Nanobody mutants against a bacterial molybdenum cofactor guanylyltransferase

The target was a probable molybdenum cofactor guanylyltransferase from bacteria: MKEFGTAVILAGGKSSRMGFDKQLLKINERRLIDSLRRKLKKLFDEIIVVTNKSEYYLGFSDKITKDIIVGKGPLSGIHAGLTVANSHYVYFIACDMPNINLDYIQYMKSQIEGANVKACVTKYGEWIEPFNAFYSKGIIEDIEEHLTQNRRSVNSLLSKLKVHYIEEEKAREFSPNWDMFLNLNTKEELYDYLKTINSQN

The starting nanobody, numbered sequentially along its chain like the target: QVQLVESGGGLVQAGGSLRLSCAASGSLFDFAEVGWYRQAPGKQRDFLAVIRRSGRTIYADSVKGRFTISRDNAKNTAYLQMNSLKVEDTAVYYCAAILLSDRPRRYWGQGTQVTVSS

Computed backbone of the complex, before any changes:
Amino acid sequence: MKEFGTAVILAGGKSSRMGFDKQLLKINERRLIDSLRRKLKKLFDEIIVVTNKSEYYLGFSDKITKDIIVGKGPLSGIHAGLTVANSHYVYFIACDMPNINLDYIQYMKSQIEGANVKACVTKYGEWIEPFNAFYSKGIIEDIEEHLTQNRRSVNSLLSKLKVHYIEEEKAREFSPNWDMFLNLNTKEELYDYLKTINSQN
Amino acid sequence: QVQLVESGGGLVQAGGSLRLSCAASGSLFDFAEVGWYRQAPGKQRDFLAVIRRSGRTIYADSVKGRFTISRDNAKNTAYLQMNSLKVEDTAVYYCAAILLSDRPRRYWGQGTQVTVSS
Repeated sequence: MKEFGTAVILAGGKSSRMGFDKQLLKINERRLIDSLRRKLKKLFDEIIVVTNKSEYYLGFSDKITKDIIVGKGPLSGIHAGLTVANSHYVYFIACDMPNINLDYIQYMKSQIEGANVKACVTKYGEWIEPFNAFYSKGIIEDIEEHLTQNRRSVNSLLSKLKVHYIEEEKAREFSPNWDMFLNLNTKEELYDYLKTINSQN
Repeated sequence: QVQLVESGGGLVQAGGSLRLSCAASGSLFDFAEVGWYRQAPGKQRDFLAVIRRSGRTIYADSVKGRFTISRDNAKNTAYLQMNSLKVEDTAVYYCAAILLSDRPRRYWGQGTQVTVSS
């Protein structure tokens, strides 16, 4: 099993927080998630989408999967992606986080290459950013145990494990305005982002 | 509903100073950070400074040493003290805040114009 090479896009659970399904948005025949996939293919040779709507991805050449342990929040999606991944360290991003920074992903990779850690996550004050992060296959059993105890917090899980934390100040060298961690919250923000990507090509 | 209102902008001579204020409609403890950004015509919006809920501050290199961010929790107000202003500092200045959340989102004020004349 190779150390790196897999990215997972978490494409939502039962419902979208924006009140519409971001997986279906298109500009110029390209879905938001397809734009994210294209960017991730520059660094990863395996893309996995975790979704309850597999019918949206017919003809998609990469793996599609769904939560195995259903209804347990972010850890359900992370668990599902790790279970089917072919790499030891797996990059996780949500489909509503389109402002990924490839240099930051490479930096995270460099920090854990050859290490034996359960995750690489960024600190944000007293919290952590659970997405735009790496998780190892070695965390699968820890996730399963945590969820069987009816606990769902990613931060509380990671606090008990060997984790590589990146300090907020370091992350701001890559993204001073924190955009690489923020969700697009409105349809207008999504359209503006997609137009920017299309106009640059 | 989050509302942020900037004030204190205006016309100032190069080398001068201005203090911007950002009044929040809710408690500042509800925000993970409050910050200042600016946008000159035809340019991208630039990060200037943030103050974390803890009081920790972070500055862009372009304003470090000239600008100071602070806040007054009792007044639910954040401030940007701008000293040694340059013509290049001319822009619309925006207050922004990120709420504490499992999916954080940035909220913006309406902006206040700062014009630095030579």

Nothing here was measured: the structures were computed, and each effect on binding reflects how a prediction model judged the interface.

1. R106W, in the nanobody's CDR3, yielded a looser predicted binder than the reference (the best design so far, here the starting one). R106 had formed a salt bridge with target D179, hydrogen-bonded to the backbone of N177 and lain against L182. The mutant could not be placed on the target with confidence, so its contacts were unknown. Tryptophan can cover a leucine but cannot pair with a carboxylate, which probably mattered here.

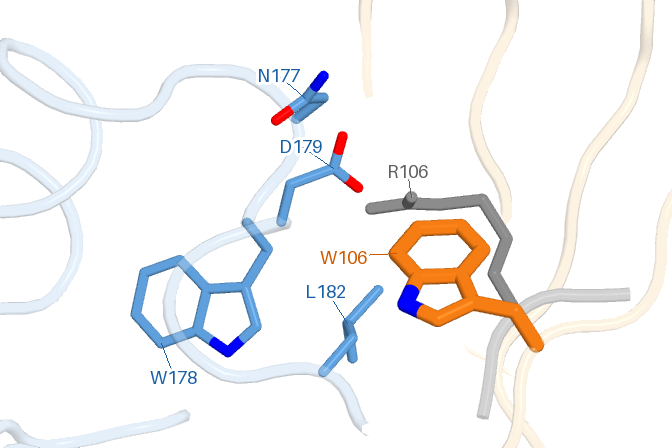
R106W overlaid on the earlier design's pose near target N177, D179 and L182, with the old side chain gray, the new one orange and target residues blue. Only one of the repeated predictions is pictured each time, with dashes for its possible hydrogen bonds; only those that persist from model to model count as bonds in the text.

2. With D102G, the nanobody was predicted to bind less tightly. D102, in CDR3, had no consistent contact with the target, and the mutant had no reliable docking, so contacts did not explain the loss. The aspartate may have helped to shape the loop.

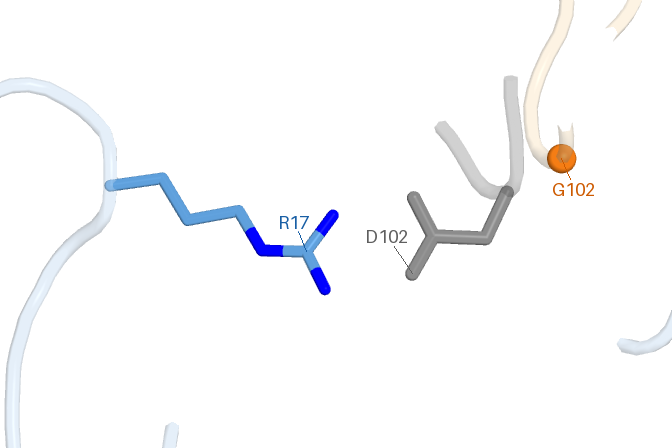
D102G overlaid on the earlier design's pose, with target R17.

3. Predicted affinity after R105K was reduced. This CDR3 arginine had only grazed target N185, T186 and E189, and the lysine mutant's position was uncertain. The swap kept the positive charge, so the reach or broader hydrogen bonding of the guanidinium may have counted, although such light contacts were thin evidence.

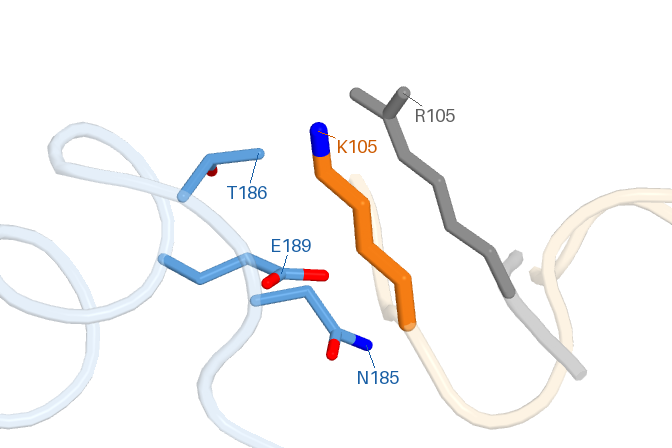
R105K with target N185, T186 and E189.

4. R52Y, in CDR2, seemed to hurt binding in the model. R52 had rested against target Y124 and E168, forming a salt bridge with the latter while lying near the like charge of R172. No dependable complex emerged with tyrosine. A rigid ring may have been harder to accommodate among these residues than a flexible arginine.

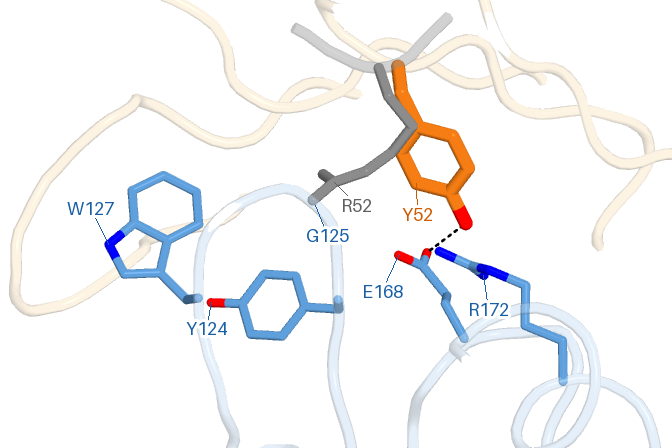
R52Y with target Y124, W127, E168 and R172.

5. Set against the reference, the I58L mutant was predicted to bind more weakly. I58, in CDR2, had leaned on target R172, and with leucine the binding geometry was unresolved. The two side chains are alike in size and hydrophobicity, so I would suspect a preference for isoleucine's β-branched shape.

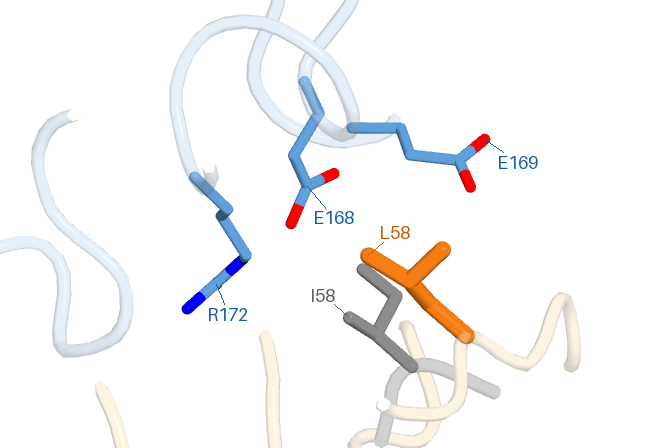
I58L with target E168, E169 and R172.

6. R53I, in CDR2, gave a nanobody expected to hold the target more loosely. R53 had no stable partner on the target, and the mutant found no convincing orientation, leaving no contact to blame. Trading a positive charge for a hydrophobic group might have been unfavorable for a loop facing acidic residues.

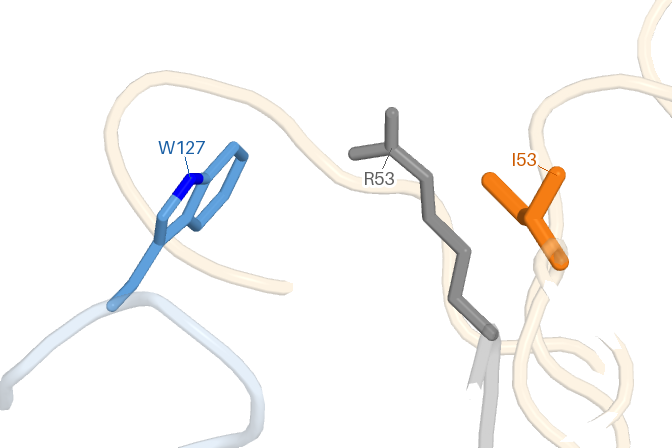
R53I with target W127.

7. With R52W, the nanobody appeared to bind less tightly in the prediction. As with tyrosine, the arginine that had met target Y124 and E168 was gone, and the new arrangement could not be established. Both aromatics added bulk and removed charge, so these mutants could not separate the two effects, though crowding was plausible.

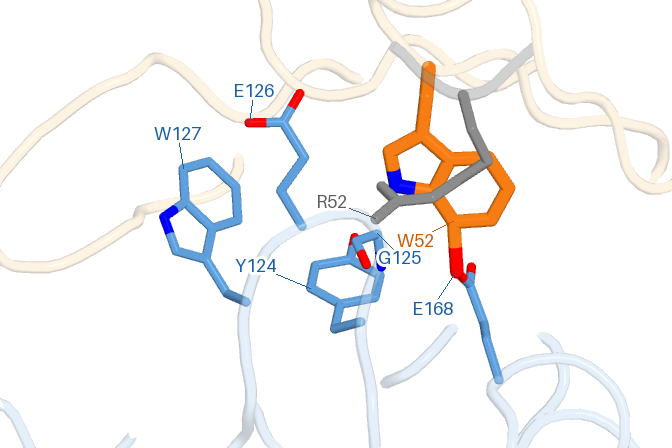
R52W with target Y124, W127 and E168.

8. Computed affinity fell after R56T. This CDR2 arginine had lain along target E169 and formed a salt bridge with it. The mutant had no trustworthy placement, but a short, neutral threonine could hardly have reproduced that pairing, which was the likeliest cost.

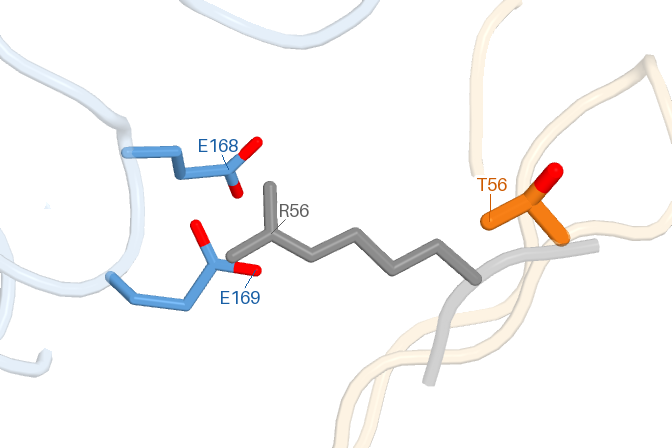
R56T with target E168 and E169.

9. D102S was also predicted to impair binding, and it left the docking in doubt. With no steady contact from D102 to lose, the interface again offered no explanation. Since serine fared worse as glycine had, the carboxylate may have had an indirect role in CDR3.

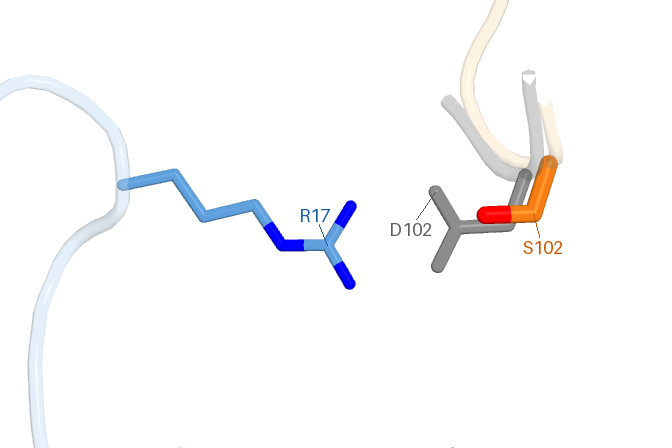
D102S overlaid on the earlier design's pose, with target R17.

10. The double mutant E33D and L100F came out weaker than the reference in the prediction. E33, in CDR1, had hydrogen-bonded to target Y124 and formed a salt bridge with R172, despite sitting near the like charge of E168. L100, in CDR3, had just brushed W127. Neither new side chain could be located with confidence. The shorter aspartate may have fallen short of its partners, but the loss could not be assigned to either swap.

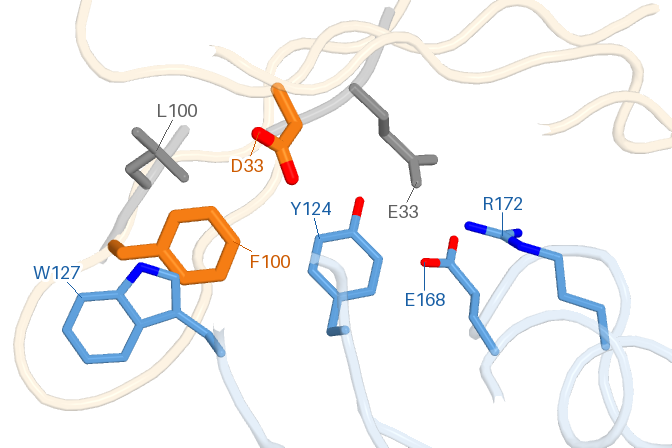
E33D and L100F with target Y124, W127, E168 and R172.

11. R53Q and R103G together yielded a looser predicted binder, with no well-defined complex. R53 had lacked a lasting contact, whereas R103, in CDR3, had formed a salt bridge with target D96 and both touched and hydrogen-bonded to N183, though near the positive R17. Glycine could supply none of that side-chain chemistry, but R53Q might equally have contributed. The starting nanobody remained the reference.

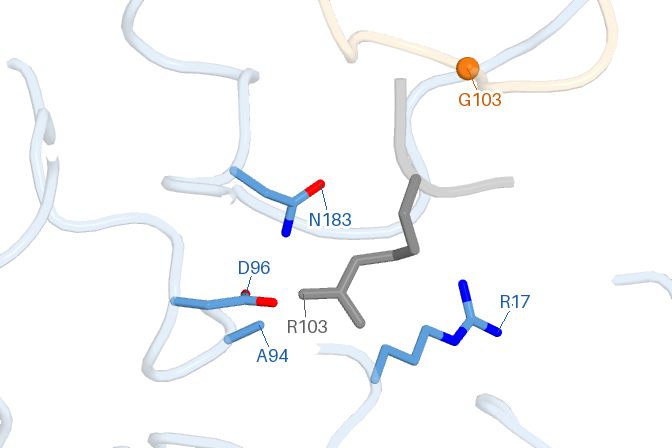
R103G overlaid on the earlier design's pose, with target R17, D96 and N183.

12. With L100F and P104R, both in CDR3, the nanobody was predicted to bind more tightly and became the reference. F100 packed against target W127, which leucine had only skimmed. P104 had made glancing contact with target E129, L182 and N183, while R104 settled against N183 with a hydrogen bond between their backbones. Elsewhere, nanobody R103 gained contact with target Y124 and W127, and framework W108 with target T196, while nanobody I98 left Y124. A phenyl ring plausibly suited this aromatic patch, but the two swaps could not be credited separately.

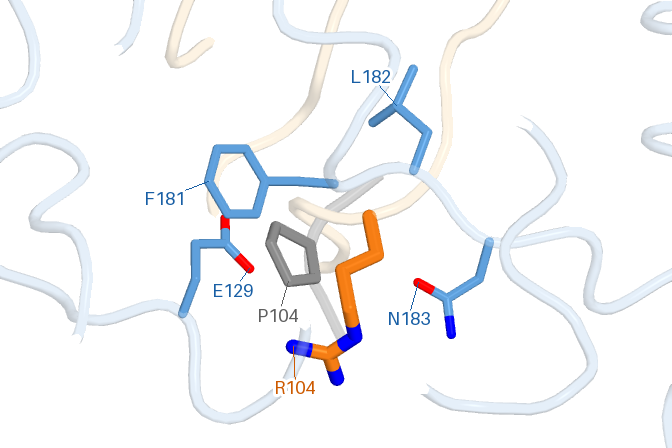
P104R with target E129, L182 and N183.

13. Predicted affinity improved after R52T, which was carried forward. The arginine's salt bridge with target E168 and its contact with Y124 disappeared, and threonine only lightly touched E168 and R172. Nanobody R56 now rested on target E169, while framework Y37 lost its packing against N177. The salt bridge was evidently dispensable in this background. A small, neutral residue may have eased repulsion from R172 without the bulk of tyrosine or tryptophan.

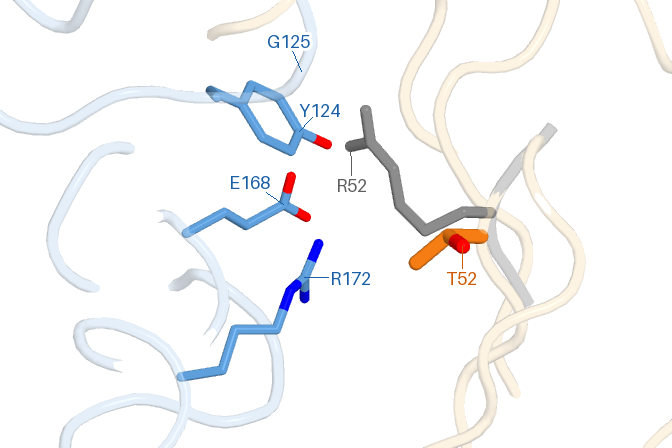
R52T with target Y124, E168 and R172.

14. R104P, a return to the original residue, greatly helped binding in the model and gave the new reference. Proline gave up the packing and backbone hydrogen bond with target N183 and lay against Y124 instead, while nanobody F100 gained contact with target Y124 and W178. Nanobody D102 moved away from the like charge of target E189. On the debit side, nanobody E33 lost its hydrogen bond to Y124 and approached E168, and R56 no longer packed against E169. Proline may have held CDR3 in a shape that seated F100 among the aromatics. That suggested L100F had driven the gain in mutant 12, although it was never tested alone.

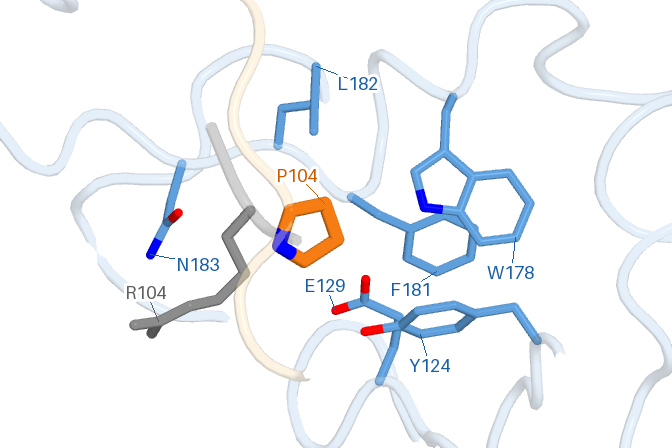
R104P with target Y124, W178, L182 and N183.

15. Compared with the reference, the S101N mutant was predicted to bind far more weakly and was dropped. The backbone of S101, in CDR3, had hydrogen-bonded to target Y124, whereas N101 merely grazed W127. Nanobody P104 also shifted from Y124 to L182. The larger side chain probably displaced the loop, costing both of these holds on Y124.

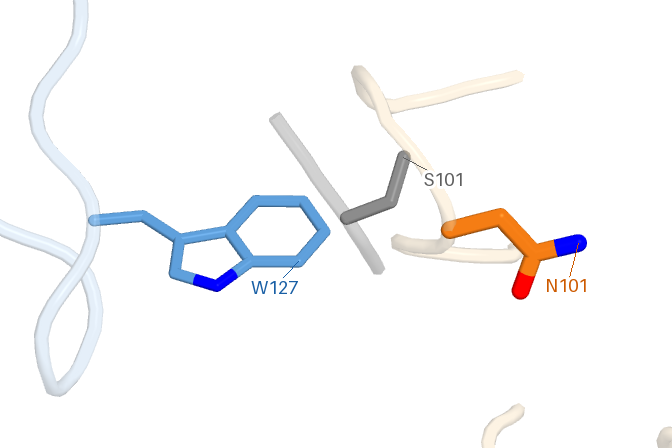
S101N with target W127.

The best design was mutant 14, which differed from the start only by R52T and L100F and had a confidently modelled interface and far better predicted binding: QVQLVESGGGLVQAGGSLRLSCAASGSLFDFAEVGWYRQAPGKQRDFLAVITRSGRTIYADSVKGRFTISRDNAKNTAYLQMNSLKVEDTAVYYCAAILFSDRPRRYWGQGTQVTVSS

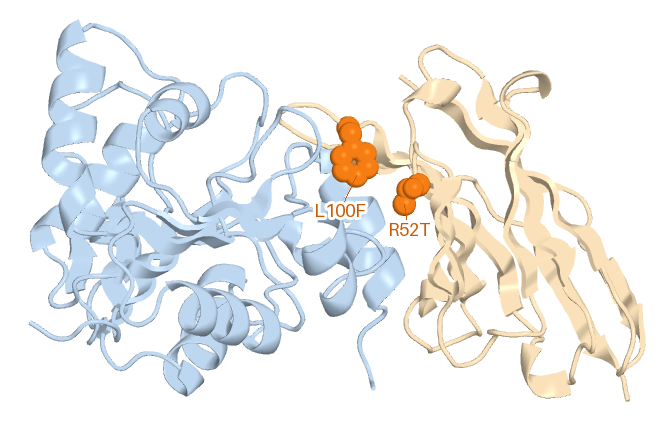
The final complex, with the target pale blue, the nanobody pale orange and the side chains that differ from the start as orange spheres.

The predictions favored a CDR3 fitted closely to the target's aromatic patch: phenylalanine at 100 against Y124 and W178, a small serine at 101 with its backbone bonded to Y124, aspartate at 102 against W127, and proline at 104 on Y124. Around it, arginines at nanobody positions 53, 105 and 106 paired with target E168, E189 and D179, respectively, while nanobody E33 and I58 met target R172. Position 52 did best with a small, neutral threonine. The framework, never varied, extended the interface, with Y37 and F47 at target N177 and Q39, Q44, R45 and W108 along the stretch from target D192 to I197.

The models argued against aromatics at 52, asparagine at 101, arginine at 104 and replacing the arginines at 53, 56, 105 or 106. Even I58L and the removal of the seemingly idle D102 were disfavored. Those swaps at 52, 53, 56, 58, 102, 105 and 106 were tried only on the starting nanobody and gave no reliable complex, so the reasons behind them remained tentative.